# Nanobody mutations at the interface with a Nitrospirota response regulatory domain

The target is a response regulatory domain-containing protein from unclassified Nitrospirota.

Target sequence: MLVAEDSLTGLKLIEKALADAGYETVTATDGEEADRKIRTEPLDAAIIDIVMPKKNGYQVCRELRKDPNYQYLPIIFISSKNEASDRIWGLRQGANEYLVKPFQMTDLVNTLRKYIPIS

Starting nanobody, numbered sequentially along the chain: QVQLQESGGGLVQAGGSLRLSCVASGRSISDDYMVWFRQAPGKERKFVAAIYETDLIYAESVKGRFTISRDNAKNTVHLQMNSLKPEDTAVYYCHSMDQTTLRKYWGKGTQVTVSS

In silico complex, binder last:
């Protein structure tokens, strides 16, 4: 799956949690890299930070959902933006889930298992 | 300097109507995600309604009673509030978010009081 996060510390924590849960990861540190990798790598889901350089997570998700090939790709937003309007807007863009930072890594893994169960 | 200014609040009896306006200055809001929030005394600020382009979103508690609209020529967003209830009493805030930068702007609010 793809993990798009511009914080190195945050990225490493997420990668570790996903690896411990048995998931393989591809990483991106900005929105343009995320968009490109989602379209070129064989991915089963994407975890996307909303605030990223070059292209924000709302833009990435909105553009992916316009493409029928990515209509059903599970997308989980992660964000420090915690207003109700932020969650509503994220889900309206076509994301499946919205997790507010800080979150427990067990919550992230459990959310992901709804869409990509292992074994 | 970007400013959002709400108006149109006041005291109204239950079952009545009010129309709120939010006029923006300092930037165009035509491409923004525009939101109305409300905050009752001692409570968290709650989502009421939002508009982006032609996409309209309402909280369940206001569906069918409130209508959000936008007049880009006047750089203004409106909230038409019908069939008002005492639980609609709150300060109503206009909120905008730039869709490229994600920068957020808030108005100072307008008081709506619904008497029973």
């Amino acid at each position: 799956m793809l993990v798009a996060e511009d914080s190195l510390t945050g990225l490493k924590l997420i990668e570790k949690a996903l690896a411990d849960a048995g998931y393989e990861t591809v990483t991106a540190t900005d929105g343009e890299e995320a968009d490109r990798k989602i379209r070129t790598e064989p991915l089963d889901a994407a975890i996307i930070d909303i605030v990223m350089p070059k292209k924000n997570g709302y833009q990435v998700c909105r553009e992916l959902r316009k493409d029928p090939n990515y209509q059903y790709l599970p997308i989980i937003f992660i964000s420090s933006k915690n207003e109700a309007s932020d969650r509503i807007w994220g889900l309206r863009q076509g994301a499946n889930e919205y997790l507010v930072k800080p979150f427990q890594m067990t919550d992230l893994v459990n959310t992901l298992r709804k869409y990509i169960p292992i074994s | 300097q970007v400013q959002l200014q709400e108006s149109g609040g006041g005291l109204v009896q239950a079952g009545g109507s009010l129309r709120l306006s939010c006029v923006a200055s300092g930037r165009s809001i035509s491409d923004d995600y525009m939101v109305w929030f409300r905050q009752a005394p001692g409570k968290e600020r709650k989502f009421v309604a939002a508009i982006y382009e032609t996409d309209l979103i309402y909280a369940e508690s206001v569906k069918g009673r409130f209508t959000i609209s936008r007049d880009n020529a006047k750089n203004t967003v409106h909230l038409q509030m019908n069939s008002l209830k005492p639980e609609d009493t709150a300060v109503y805030y206009c909120h905008s978010m730039d869709q490229t930068t994600l920068r957020k702007y808030w108005g100072k609010g307008t008081q709506v009081t619904v008497s029973s």

All structures and effects on binding described here are computed predictions, not measurements.

## CDR3 and the neighbouring loops

The first variant combines L56D in CDR2 with H95N and Q99I in CDR3. Binder L56 hydrogen-bonds through its backbone to target R92, and H95 grazes target S85. Q99 makes a backbone hydrogen bond to target N56, and both hydrogen-bonds to and packs against target W89. Introduced into this binder, the mutations are a large predicted setback for binding. No reliable pose emerges. Isoleucine cannot make glutamine's side-chain hydrogen bond, but any of the three changes could be responsible.

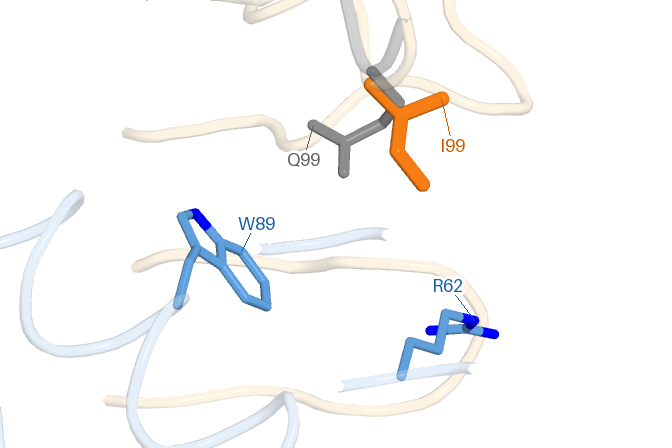
Q99I is shown with target R62 and W89, with the old side chain gray, the new one orange and target residues blue. Dashes in these pictures mark polar contacts in a single prediction; the discussion ignores those that don't recur across predictions.

The next variant pairs Y52G with L102A. Y52 in CDR2 rests on target W89, while L102 in CDR3 lies against target N56, Y58 and K81. With both mutations in place, predicted binding falls sharply. The placement of the binder becomes uncertain, plausibly because packing surface is stripped from two sites at once.

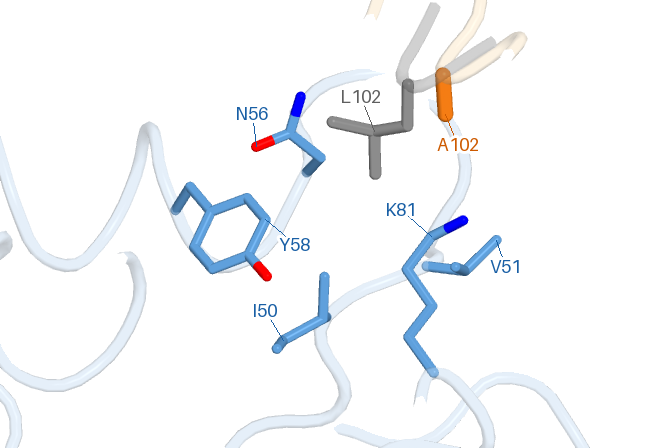
L102A is laid onto the earlier design's pose, near target I50, V51, N56, Y58 and K81.

Y33K and L102V alter that same leucine and a CDR1 tyrosine, which hydrogen-bonds to the backbone of target S85 and packs against S85 and W89. This variant's predicted affinity decreases greatly, and no dependable complex is modelled. Valine's shorter reach, lysine's charge beside the tryptophan, or both may be the cause.

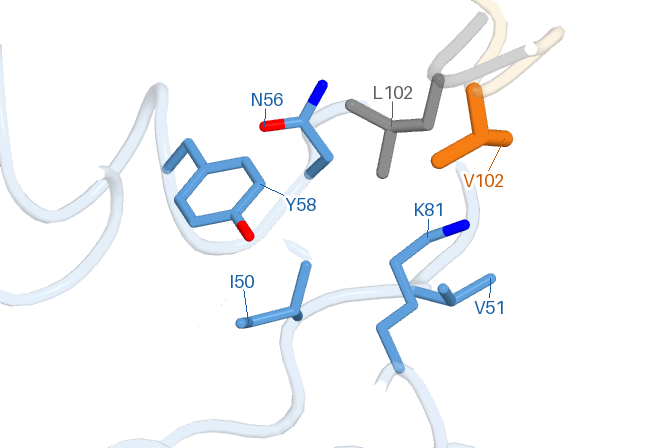
L102V is laid onto the earlier design's pose, near target I50, V51, N56, Y58 and K81.

L102D alone changes the side chain resting on target N56, Y58 and K81. Against the running best, still the starting design, this variant is predicted to bind far more weakly. It finds no settled pose. Although target K81 offers an opposite charge, a short carboxylate probably cannot replace leucine's nonpolar packing.

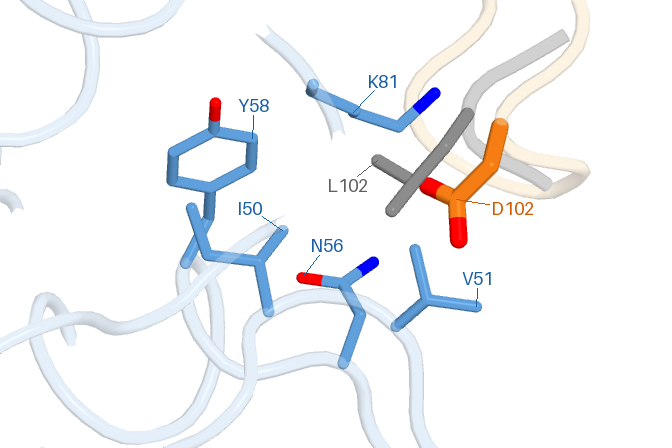
L102D is laid onto the earlier design's pose, near target I50, V51, N56, Y58 and K81.

L102S puts a small, uncharged polar residue at the same contact. The mutation is a major setback for predicted binding, again without a trustworthy pose. Since serine carries no charge, the likely common cause is the loss of leucine's hydrophobic bulk.

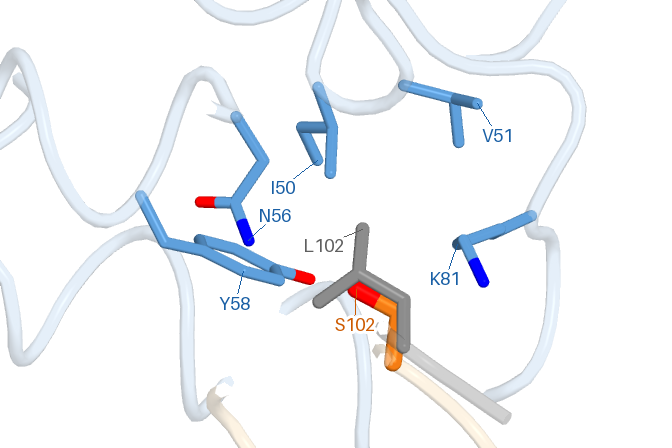
L102S is shown with target I50, V51, N56, Y58 and K81.

Another variant combines L56P, Q99M and K104E. Binder L56 and Q99 supply hydrogen bonds to target R92, N56 and W89, and K104 in CDR3 forms a salt bridge with target D86 while lying near the like charge of target K81. With these mutations in place, modelled binding drops steeply and the pose is unresolved. Proline constrains the backbone, methionine lacks glutamine's amide, and glutamate would repel D86, so there are several possible explanations.

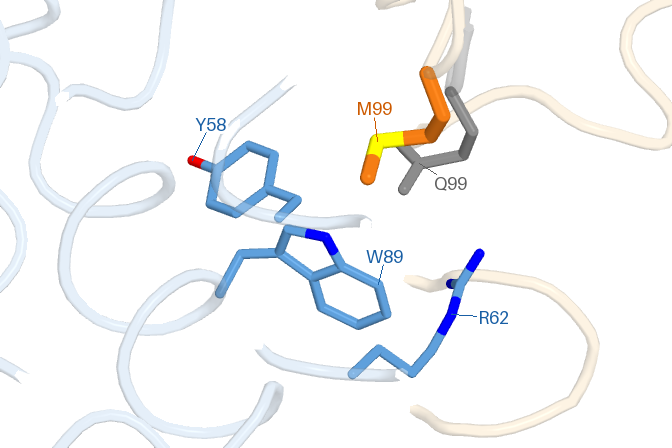
Q99M is shown with target Y58, R62 and W89.

## The target helix from S85 to R92

Y33W and K104Y replace the tyrosine on target S85 and W89 and the lysine paired with target D86. The variant's predicted affinity is roughly maintained, and the starting design remains the running best. Binder W33 packs against target I88 and W89 but gives up the S85 hydrogen bond, and framework F47 also loses touch with S85. Y104 hydrogen-bonds to target K81 and D86 and packs against both, as well as E83. The gains and losses may cancel.

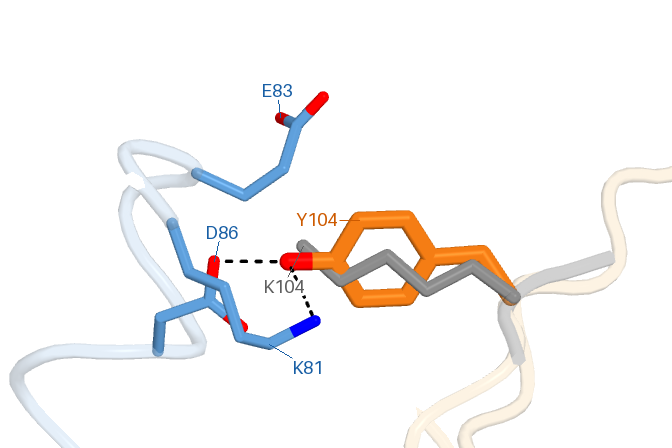
K104Y is shown with target K81, E83 and D86.

Y52H alone changes the CDR2 ring that rests on target W89. Compared with the running best, this variant is predicted to bind more tightly, and it is carried forward. H52 still packs against W89, and binder L102 gains a contact with target V51. The smaller ring may let the binder seat more closely, although the contacts at position 52 do not themselves explain the gain.

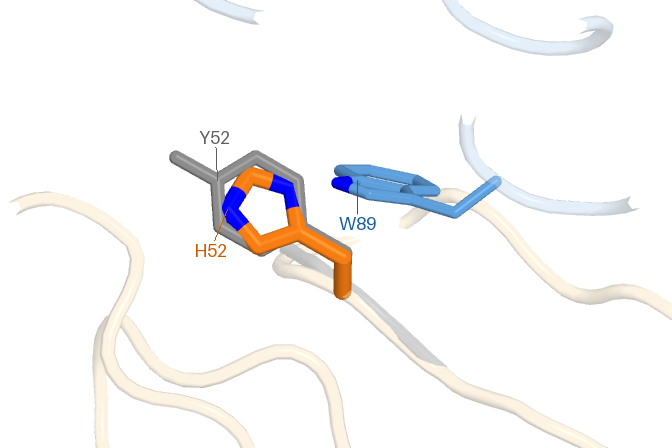
Y52H is shown with target W89.

D55W and L56M are added on top of Y52H. Binder D55 packs against target R92 and forms a salt bridge with it, while L56 binds it through the backbone. Introduced together, the mutations improve predicted binding and give a new running best. W55 packs against target W89 and R92, and M56 has no persistent contact. Elsewhere, binder M97 reaches W89 and I57 loses R92. Broader packing around W89 may offset the missing salt bridge, but neither mutation is tested alone.

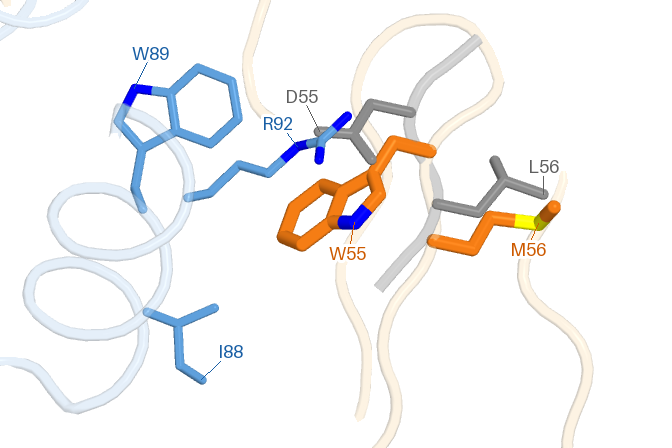
D55W and L56M are shown with target I88, W89 and R92.

The next variant combines Y33L, M97E and the reversion W55D. In the running best, Y33 contacts target S85 and W89, M97 in CDR3 packs against target Y58 and W89, and W55 lies on W89 and R92. With these mutations in place, predicted binding rises, and all three are carried forward alongside H52 and M56.

Binder L33 keeps the W89 contact, and D55 restores the salt bridge to R92. E97 forms a salt bridge with target K81, despite lying near the negative charge of target D86. Binder M56 now hydrogen-bonds to R92 through its backbone, I57 packs against W89 and R92, and L102 no longer packs against K81. Pairing both basic target residues with acids is a plausible source of the gain, though the individual contributions are unknown.

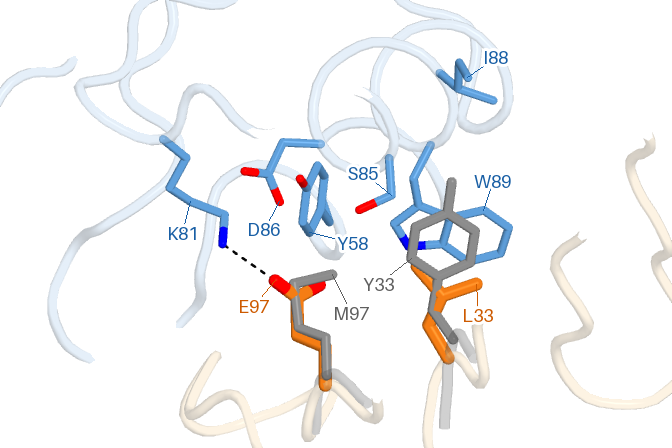
M97E and Y33L are shown with target Y58, K81, S85, D86, I88 and W89.

## Contacts around target K81, S85 and W89

E97D and Q99L change the glutamate paired with target K81 and the glutamine bonded to target N56 and W89. The variant's predicted affinity decreases substantially. Binder D97 loses the salt bridge yet stays near target D86. L99 keeps the backbone bond to N56 and packs against target Y58 and W89, but cannot hydrogen-bond to the tryptophan. The extra packing apparently does not make up for the lost polar interactions.

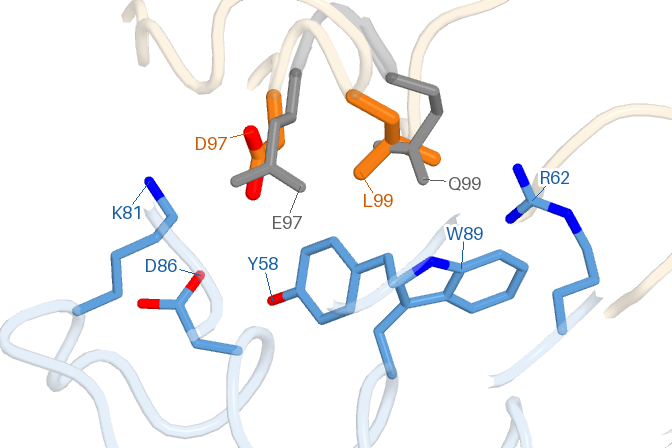
Q99L and E97D are shown with target Y58, R62, K81, D86 and W89.

L33M, V35K and L102F are tested together. In CDR1, L33 touches target W89 and V35 touches target S85, while L102 now lies against target I50, V51, N56 and Y58. Relative to the running best, this variant is expected to bind much more weakly.

Binder M33 stays on W89, and D55 gains a contact there. K35 hydrogen-bonds to S85 and forms a salt bridge with target D86, while F102 trades Y58 for K81. However, framework F37 and F47 lose their packing on S85 and I88, respectively, and Q99 loses its hydrogen bond to W89. The larger side chains may push the binder out of its close fit.

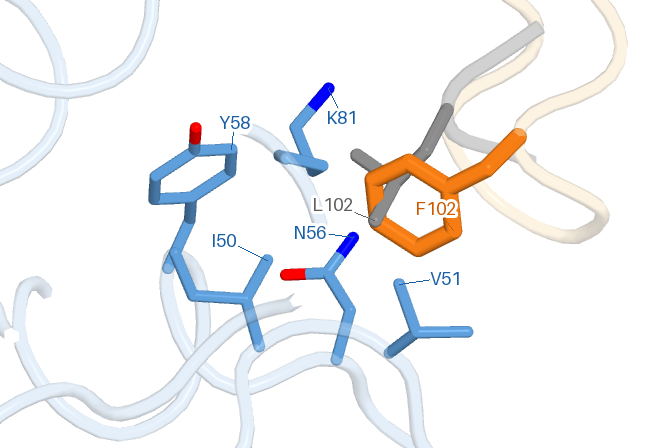
L102F is shown with target I50, V51, N56, Y58 and K81.

V35L and E97D enlarge the residue on target S85 and shorten the one paired with target K81. Introduced into the running best, they are a large predicted setback. Binder L35 only brushes S85, and framework R45 loses a salt bridge with target E83. D97 keeps its K81 bridge this time, still near D86, so that pairing alone does not appear sufficient. A poorer fit around S85 may contribute.

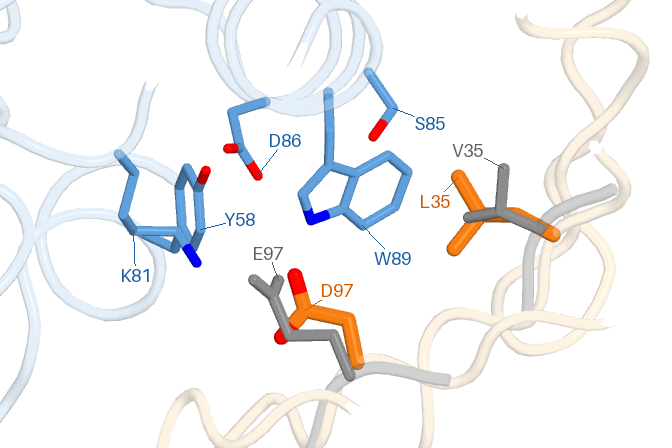
E97D and V35L are shown with target Y58, K81, S85, D86 and W89.

L33F, V35I and I57F each add bulk against the target helix, where L33 meets W89, V35 meets S85, and I57 in CDR2 spans I88, W89 and R92. With these mutations in place, predicted binding falls markedly, and no credible pose is obtained. Combined crowding is possible, although position 33 accommodates large rings in earlier designs.

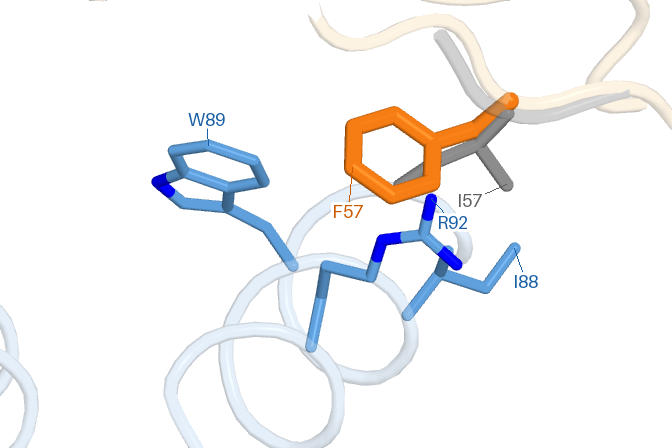
I57F is laid onto the earlier design's pose, near target I88, W89 and R92.

E97V alone replaces the glutamate that pairs with target K81 and sits near target D86. This variant's computed affinity decreases greatly. Binder V97 makes no lasting contact with the target. Valine apparently offers neither glutamate's charge pairing nor the reach that lets methionine pack against target Y58.

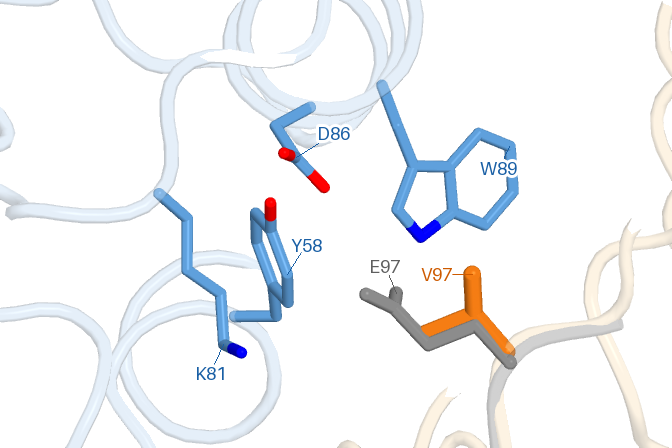
E97V is shown with target Y58, K81, D86 and W89.

I57Q, Q99M and K104R alter the isoleucine on target I88, W89 and R92, the glutamine on target N56 and W89, and the lysine paired with target D86. Against the running best, the variant is predicted to bind far more weakly. Binder Q57 keeps I88 and R92, M99 keeps the N56 backbone bond and gains target Y58, and R104 reproduces the lysine's charge interactions. Both Q57 and M99 lose W89, a likely cost that new packing by binder D55 on that ring does not appear to repay.

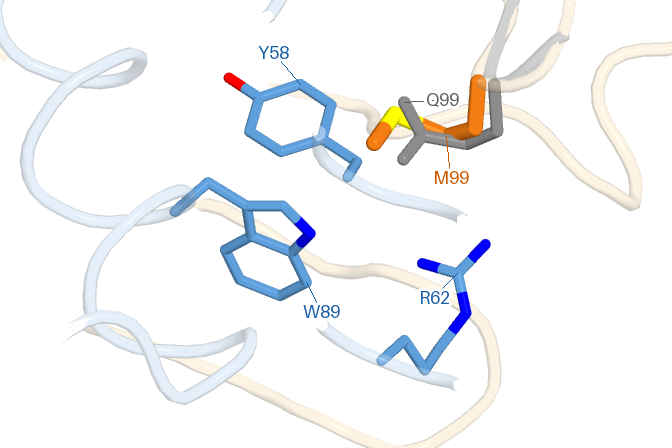
Q99M is shown with target Y58, R62 and W89.

## The interface as a whole

The best design carries Y33L, Y52H, L56M and M97E, with position 55 back at aspartate. It is predicted to bind far better than the starting nanobody, with a confidently modelled interface.

Best design: QVQLQESGGGLVQAGGSLRLSCVASGRSISDDLMVWFRQAPGKERKFVAAIHETDMIYAESVKGRFTISRDNAKNTVHLQMNSLKPEDTAVYYCHSEDQTTLRKYWGKGTQVTVSS

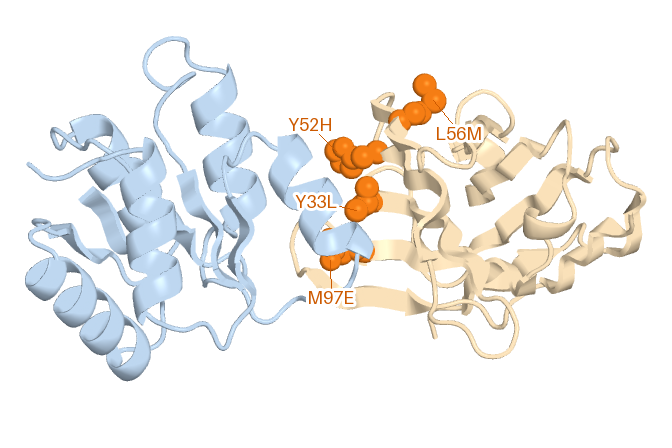
The final complex is shown with the target pale blue, the binder pale orange and the side chains that differ from the start as orange spheres.

The predictions favor a binder that surrounds target W89 with aliphatic side chains at 33 and 57, histidine at 52 and a hydrogen-bonding glutamine at 99. They favor leucine at 102 against target I50, V51, N56 and Y58, and a compact valine at 35 beside framework F37 and F47 on target S85. In the best design, binder E97 and D55 pair with target K81 and R92, while binder K104 and R45 pair with target D86 and E83. Positions 55 and 104 also appear to tolerate aromatic residues.

The clearest changes to avoid are a small polar or acidic residue at 102 and valine at 97. Larger residues at 35, aspartate at 97 and nonpolar replacements for Q99 also appear disfavored, although they are seen only in combination with other mutations.